Shaping a nanobody to the helix-loop-helix surface of Pedobacter FlgN

This site on the Pedobacter protein FlgN poses a problem of mixed chemistry. Two helices and the loop between them present hydrophobic side chains, charges of both signs and exposed backbone close together. A binder has to cover the greasy parts without leaving polar groups buried and unpaired.

Target sequence: METLINSTLSDELQELYLENKEWLSDILFLEDEMRFFKNLFDQVLSGKIERENLQQLEMISASLNVILERRKQLKNVLECRKSQLEQLLGGNAVKIEIELIEEDAAIIAEIKSLMAAEKLLKDELFTLAEQQKANTGPIVSRPLKVQRYSIF

Starting nanobody: EVQLLESGGGLVQPGGSLRLSCAASGRTSDIEGSGWFRQAPGKGREFVATILWSIGFTYYGDSVKGRFTISRDNSKNTAYLQMNSLRAEDTAVYYCAAQTEVYIKSEDEANYDYWGQGTQVTVSS

Modelled complex:
């Protein structure tokens, strides 16, 4: 009886640990996508900007900053949680603390919220990038690579 | 026509701070952004920073990033350059510039339509 209970607890802790590692993988993937969006935004900023697009550009910049900060904070939470789970798996844990279960739901909610915010940012950024290309005459037809070299 | 007047230059020790001002007058409604350039003796003009007036976006040259802060006060038609942690290589004549089209990440002098007369900044022990 006691052995079955301890084995079940170890399996549950291992599931939480594996789930946490999957979430860290998701956050790394989000980081890669946000890096790409930041580079695209930098390319948009490297050319002439139509006055009509300034408000959208400000909103995109704010969204980039908020999502990057939220991702950073979530990564820190997941790293701390990973260390806690590793310590519990190495010890003689008797039960899973309610805080770990409650934190699980909060992390899932934040991941879903971040993914939704990223999708909205992607849509707005790609729309802005297309508008900037379409609204500039012969200069828009020039590659962004030339503009990038001129700035840097 | 727009006229730009720099002020706030002077002599400062290494590690010190200065705040430059650039007051705009005339047809200031045409201005989309303000920038700062600098020129050391015998060298070409180097981009320092840009700020858009409408939305407050900023861009900095690599040599000043983290040490200099550009800001604006639209009610006074004035841009500011706060220069911290000054070094000997920051010694130059600093020029305020204004653009009438929106360019953020452009270090090109040709994007700036109006220029001030310059203010001397000297960093010396």
């Amino acid at each position: 009886m006691e052995t079955l209970i301890n084995s079940t607890l170890s399996d549950e802790l291992q599931e939480l640990y594996l789930e946490n590692k999957e979430w860290l993988s998701d956050i790394l993937f989000l980081e890669d996508e946000m890096r790409f969006f930041k580079n695209l935004f930098d390319q948009v900023l490297s050319g002439k900007i139509e006055r009509e697009n300034l408000q959208q550009l400000e909103m995109i910049s704010a969204s980039l900053n908020v999502i990057l900060e939220r991702r950073k904070q979530l990564k820190n939470v997941l790293e701390c949680r990973k260390s806690q789970l590793e310590q519990l798996l190495g010890g003689n844990a008797v039960k899973i603390e309610i805080e770990l279960i409650e934190e699980d739901a909060a992390i899932i909610a934040e991941i879903k919220s971040l993914m939704a915010a990223e999708k909205l940012l992607k849509d707005e950024l790609f729309t802005l990038a297309e508008q900037q290309k379409a609204n500039t005459g012969p200069i828009v037809s020039r590659p962004l690579k030339v503009q990038r070299y001129s700035i840097f | 026509e727009v006229q730009l007047l720099e002020s706030g230059g002077g002599l400062v020790q290494p590690g010190g701070s200065l705040r430059l001002s650039c007051a705009a007058s005339g047809r200031t409604s045409d201005i989309e952004g303000s920038g700062w350039f600098r020129q050391a003796p015998g060298k070409g003009r180097e981009f320092v920073a840009t700020i858009l007036w409408s939305i407050g976006f900023t861009y900095y040259g690599d040599s000043v990033k983290g040490r200099f802060t550009i800001s604006r006060d639209n009610s006074k038609n004035t841009a500011y350059l706060q220069m911290n942690s000054l070094r000997a290589e920051d010694t130059a004549v600093y020029y305020c510039a204004a653009q009438t089209e929106v360019y953020i990440k452009s270090e090109d002098e040709a994007n700036y339509d109006y220029w001030g007369q310059g203010t001397q900044v000297t960093v010396s022990s």

All the structures and binding outcomes here are computed predictions, not experimental measurements. Numbering runs sequentially along each chain, with no antibody scheme, and each variant is compared with the parent sequence, the best design up to that point.

In the starting model, the binder's CDR3 (its third binding loop) runs along target residues L45 to I49, CDR2 rests against the helices, and E32 in CDR1 pairs with target R51.

1. S106->G is favored by the calculation and becomes the parent sequence. Neither residue holds a lasting contact from this CDR3 position, but the binder shifts. Its K105 gains a hydrogen bond to target S46 and loses a backbone bond to L45, while its F57 leaves target F41 and L45. Glycine's flexibility may let the loop settle differently.

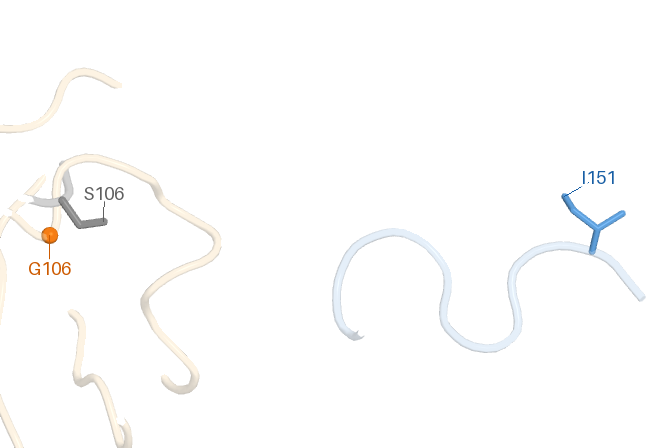
S106->G near target I151, with the old side chain in gray, the new one in orange and the target in blue. In every panel, a dashed line is a polar contact in that particular model; the text goes by what most predictions agree on, which may be fewer bonds.

2. F57->W is predicted to strengthen binding and is kept. Both rings at this CDR2 position lie against target L57, E58 and S61. The larger indole plausibly covers that helix face better, even though binder I104 loses contact with target L45 and L57.

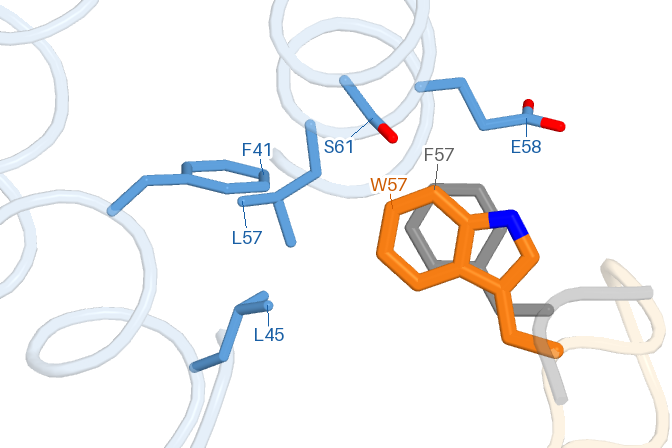
F57->W with target F41, L45, L57, E58 and S61.

3. W57->I + V102->W + K105->Y is strongly disfavored, and the model finds no reliable way to seat the binder. The edits remove the ring against the helix, add bulk beside target I49 and L54, and give up the salt bridge to target D42. Any of these could be responsible.

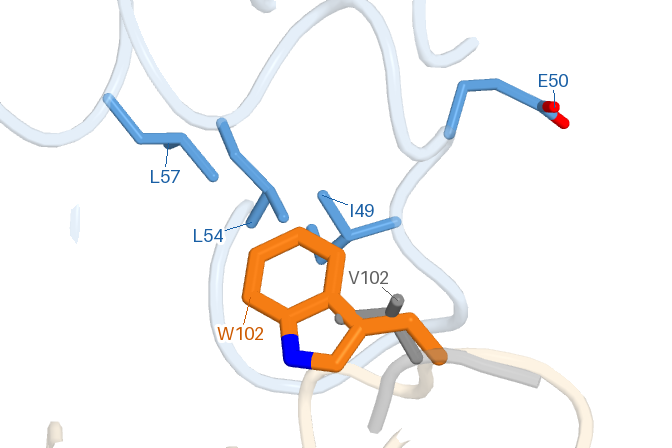
V102->W with target I49, E50, L54 and L57.

4. K105->Q is less likely to bind, by the model. In a shifted pose, this CDR3 glutamine still touches target L45 and S46 and hydrogen-bonds to D42 and R142. The lysine's salt bridge to D42 and hydrogen bond to S46 are gone, and the replacements apparently fall short in this parent sequence.

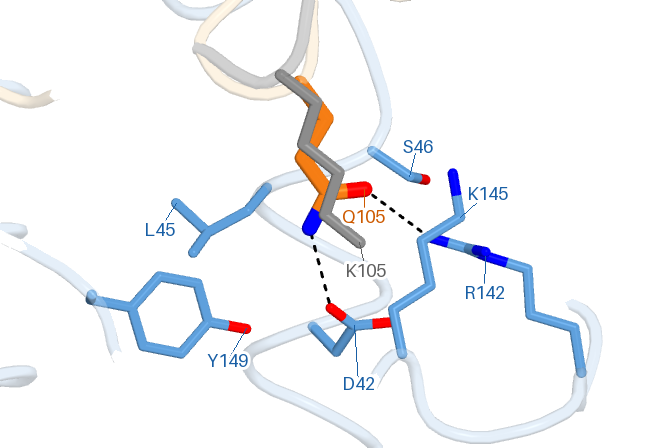
K105->Q with target D42, L45, S46 and R142.

5. L52->N is favored and carried forward. Leucine and asparagine both only graze target L54, so the benefit is probably indirect. Binder W57 now reaches target F41 and L45, and binder I104 regains L45 while letting go of I49. A smaller, polar residue in CDR2 may help its neighbors settle onto the hydrophobic patch.

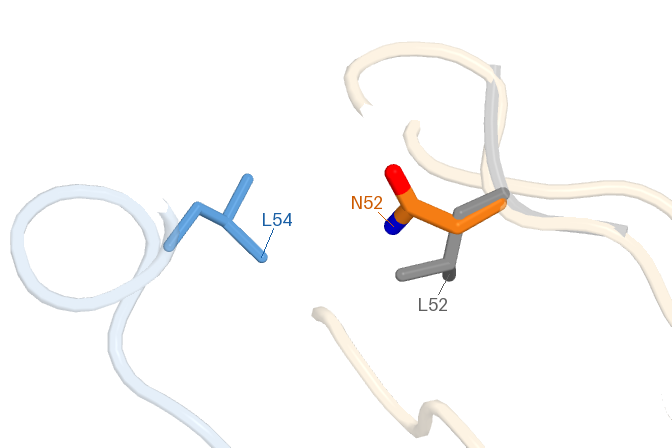
L52->N beside target L54.

6. I55->S is predicted to weaken binding. The CDR2 isoleucine rests on target L54 and E58, which the short serine scarcely reaches. Binder K105 also loses its salt bridge to target D42, and binder I104 trades target L57 for I49 and L54. Reduced hydrophobic cover is a likely contributor.

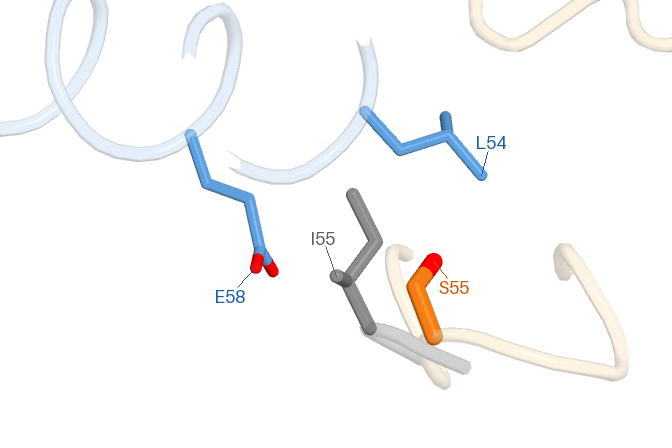
I55->S with target L54 and E58.

7. I55->S + Y103->V + N111->Q makes no real difference to the prediction, so the parent sequence stays. Serine again makes little contact. In CDR3, V103 lies on target S46 and G47 where tyrosine lay on G47 and K48, and Q111 adds a hydrogen bond to the S46 backbone. Binder I104 also gains a backbone bond to target L45. Since I55->S alone is disfavored, the other edits seem to compensate, though their shares are unknown.

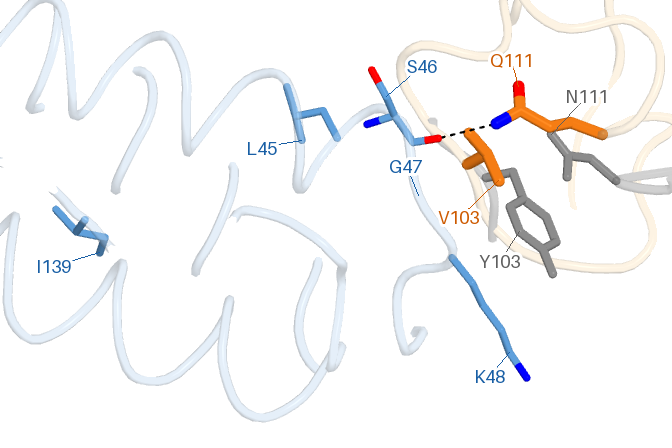
Y103->V + N111->Q with target L45, S46, G47 and K48.

8. K105->Q, now on the parent sequence containing N52, is about neutral in the calculation and is not kept. The pose shifts and the salt bridge to target D42 becomes a hydrogen bond, but the backbone bond to L45 and contacts with L45 and S46 survive. Lysine here has no S46 hydrogen bond to lose, which may explain the difference from variant 4. The charge is evidently not always needed.

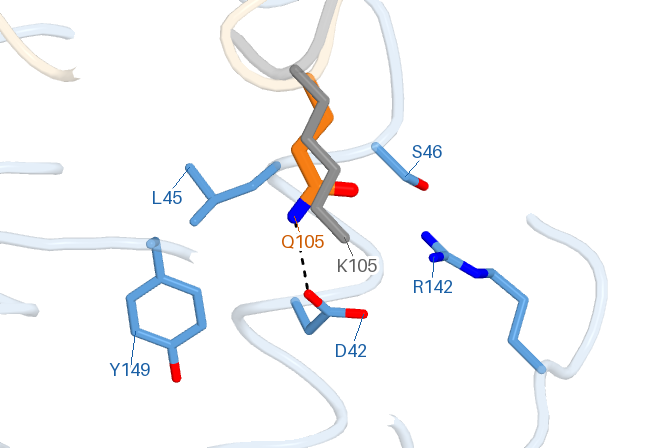
K105->Q with target D42, L45 and S46.

9. V102->I leaves predicted binding essentially unchanged and is set aside. Both CDR3 residues make a backbone hydrogen bond to target I49 and sit against I49, R51 and L54. The extra carbon fits but finds no new partner.

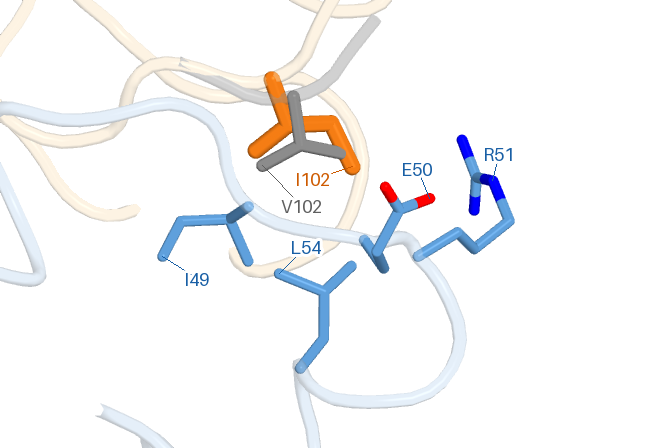
V102->I with target I49, E50, R51 and L54.

10. E101->Q is neither favored nor disfavored, and the parent sequence stands. Glutamine still lies along target K48 but cannot keep the glutamate's salt bridge. That pair at the edge of CDR3 seems to contribute little, as is common for charges exposed to water.

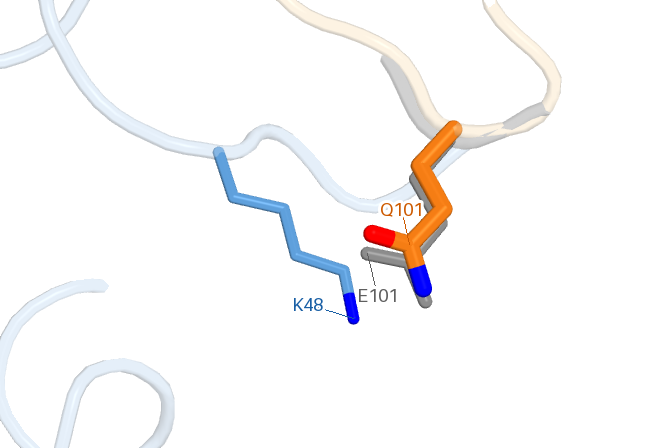
E101->Q beside target K48.

11. I104->T is far less likely to bind, by the model, which yields no trustworthy complex. The isoleucine reaches from CDR3 to target L45 and L57. Threonine is also branched, but shorter and polar, so the result suggests that this spot needs a nonpolar filling.

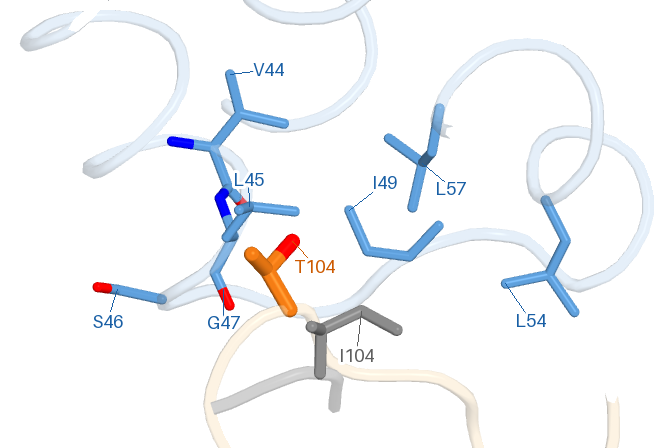
I104->T with target L45, I49, L54 and L57.

12. K105->W is predicted to weaken binding severely, leaving the binder's placement uncertain. Lysine pairs with target D42 while its backbone bonds to L45. Because glutamine costs much less, lost charge alone is an unlikely explanation. The rigid indole probably fits poorly so close to the target backbone.

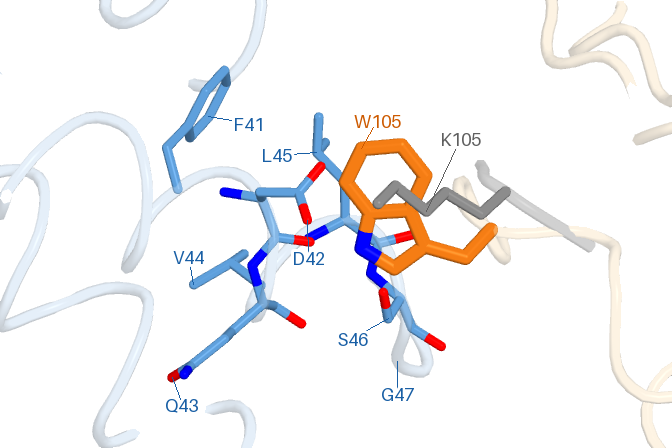
K105->W with target F41, D42, L45 and S46.

13. V102->I + Y103->V + D108->N is favored and becomes the parent sequence. I102 keeps the valine's contacts, V103 lies on target S46 and G47 instead of G47 and K48, and position 108 has no stable partner before or after. The pose shifts and binder I104 gains a backbone bond to target L45, as in variant 7, which shares Y103->V. That hints at a role for valine, but neither it nor D108->N is tested alone.

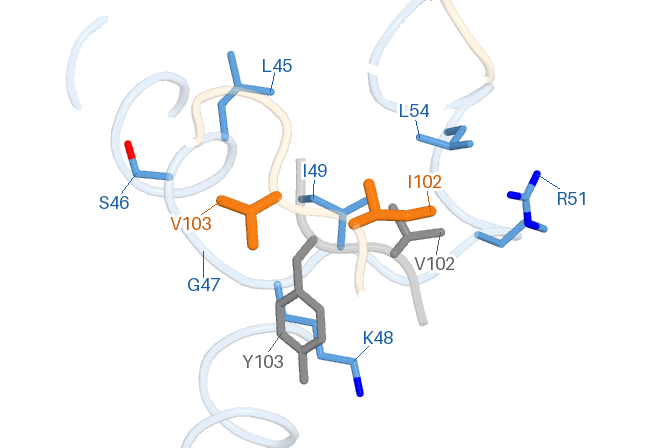
V102->I + Y103->V with target S46, G47, K48, I49, R51 and L54.

14. Y59->L is heavily disfavored by the calculation. The CDR2 tyrosine only brushes target L45, leucine keeps no lasting contact, and the binder moves. So small a contact change does not explain so large a loss. The ring may support the binder's own loops.

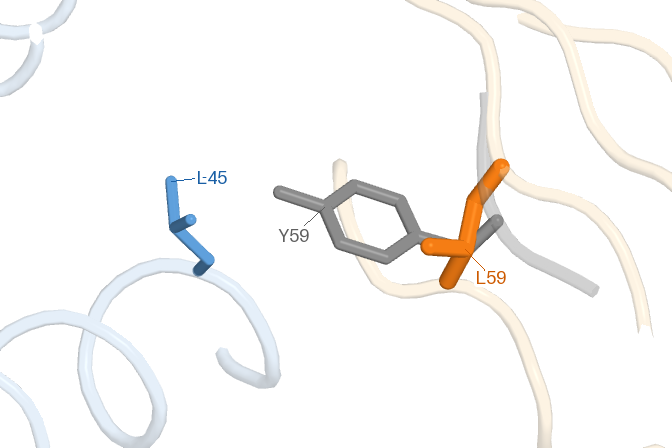
Y59->L near target L45.

15. I55->Y + Y59->L + V103->F is much less likely to bind, by the model. Y55 hydrogen-bonds to target R51 and keeps L54 but leaves E58, L59 again lacks a partner, and F103 lies on target G47 and K48. In the shifted pose, binder W57 abandons target F41, L45 and L57 for L54. Y59->L is very costly by itself, so the other edits cannot be judged.

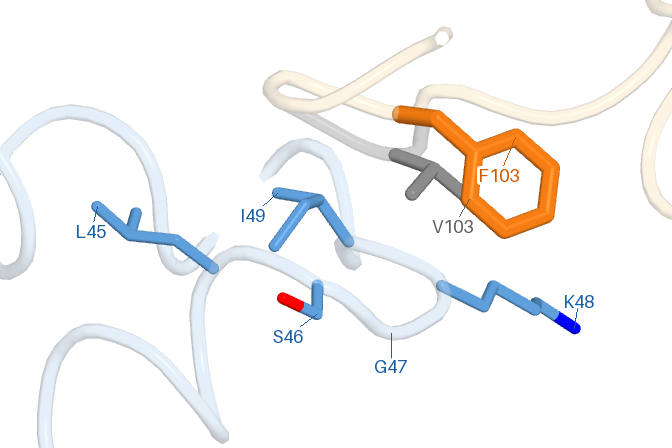
V103->F with target S46, G47 and K48.

16. E101->W + I104->W + A110->W is predicted to weaken binding sharply, with no dependable pose. Large rings replace the partner of target K48, the isoleucine on target L45 and L57, and an alanine with no regular contact. Crowding at binder position 104 is plausible but not isolated.

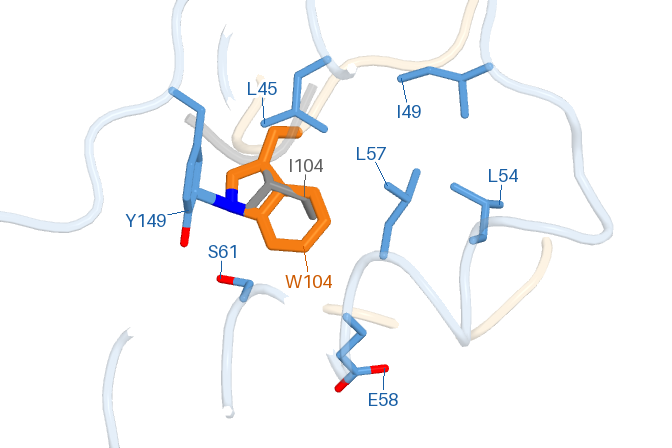
I104->W with target L45, I49, L54 and L57.

17. Y59->F comes out about level in the calculation and is not adopted. Phenylalanine brushes target L45 just as tyrosine does. Together with Y59->L, this suggests that the ring matters and the hydroxyl is dispensable.

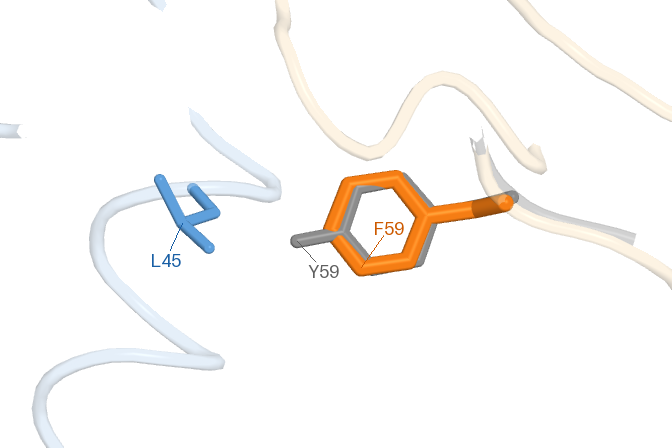
Y59->F near target L45.

The best design is variant 13, which carries L52->N + F57->W + V102->I + Y103->V + S106->G + D108->N. It is predicted to bind far better than the start, with a confidently modelled interface.

Final nanobody: EVQLLESGGGLVQPGGSLRLSCAASGRTSDIEGSGWFRQAPGKGREFVATINWSIGWTYYGDSVKGRFTISRDNSKNTAYLQMNSLRAEDTAVYYCAAQTEIVIKGENEANYDYWGQGTQVTVSS

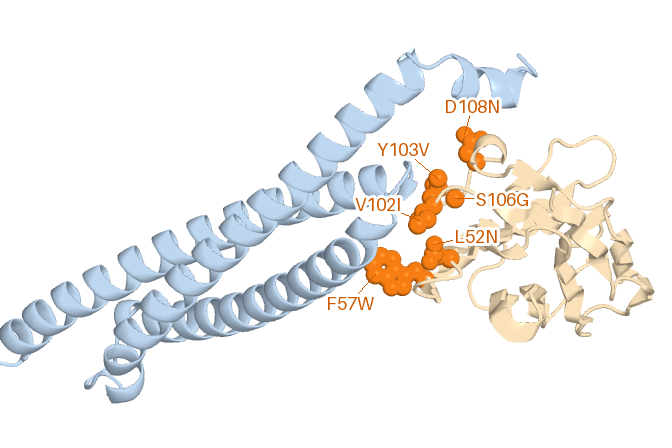
The final complex, with the target in pale blue, the binder in pale orange and side chains that differ from the start as orange spheres.

For this target, the predictions favor hydrophobic cover of the helices: tryptophan at binder position 57 across target F41, L45, L57, E58 and S61, isoleucine at 55 on target L54 and E58, and isoleucine at 104 on target L45 and L57. They also favor a CDR3 close enough to bond to the backbone of target L45 and I49, with valine or isoleucine at binder position 102, lysine at 105 facing target D42, and possibly valine at 103.

Among binder positions with little direct contact, the model prefers an aromatic ring at 59, asparagine at 52 and glycine at 106. The charge at 101 appears optional. The edits to avoid, by these predictions, are a small polar residue at 104 (or at 55 without compensation), tryptophan at 105, leucine at 59, and several bulky additions to CDR3 at once.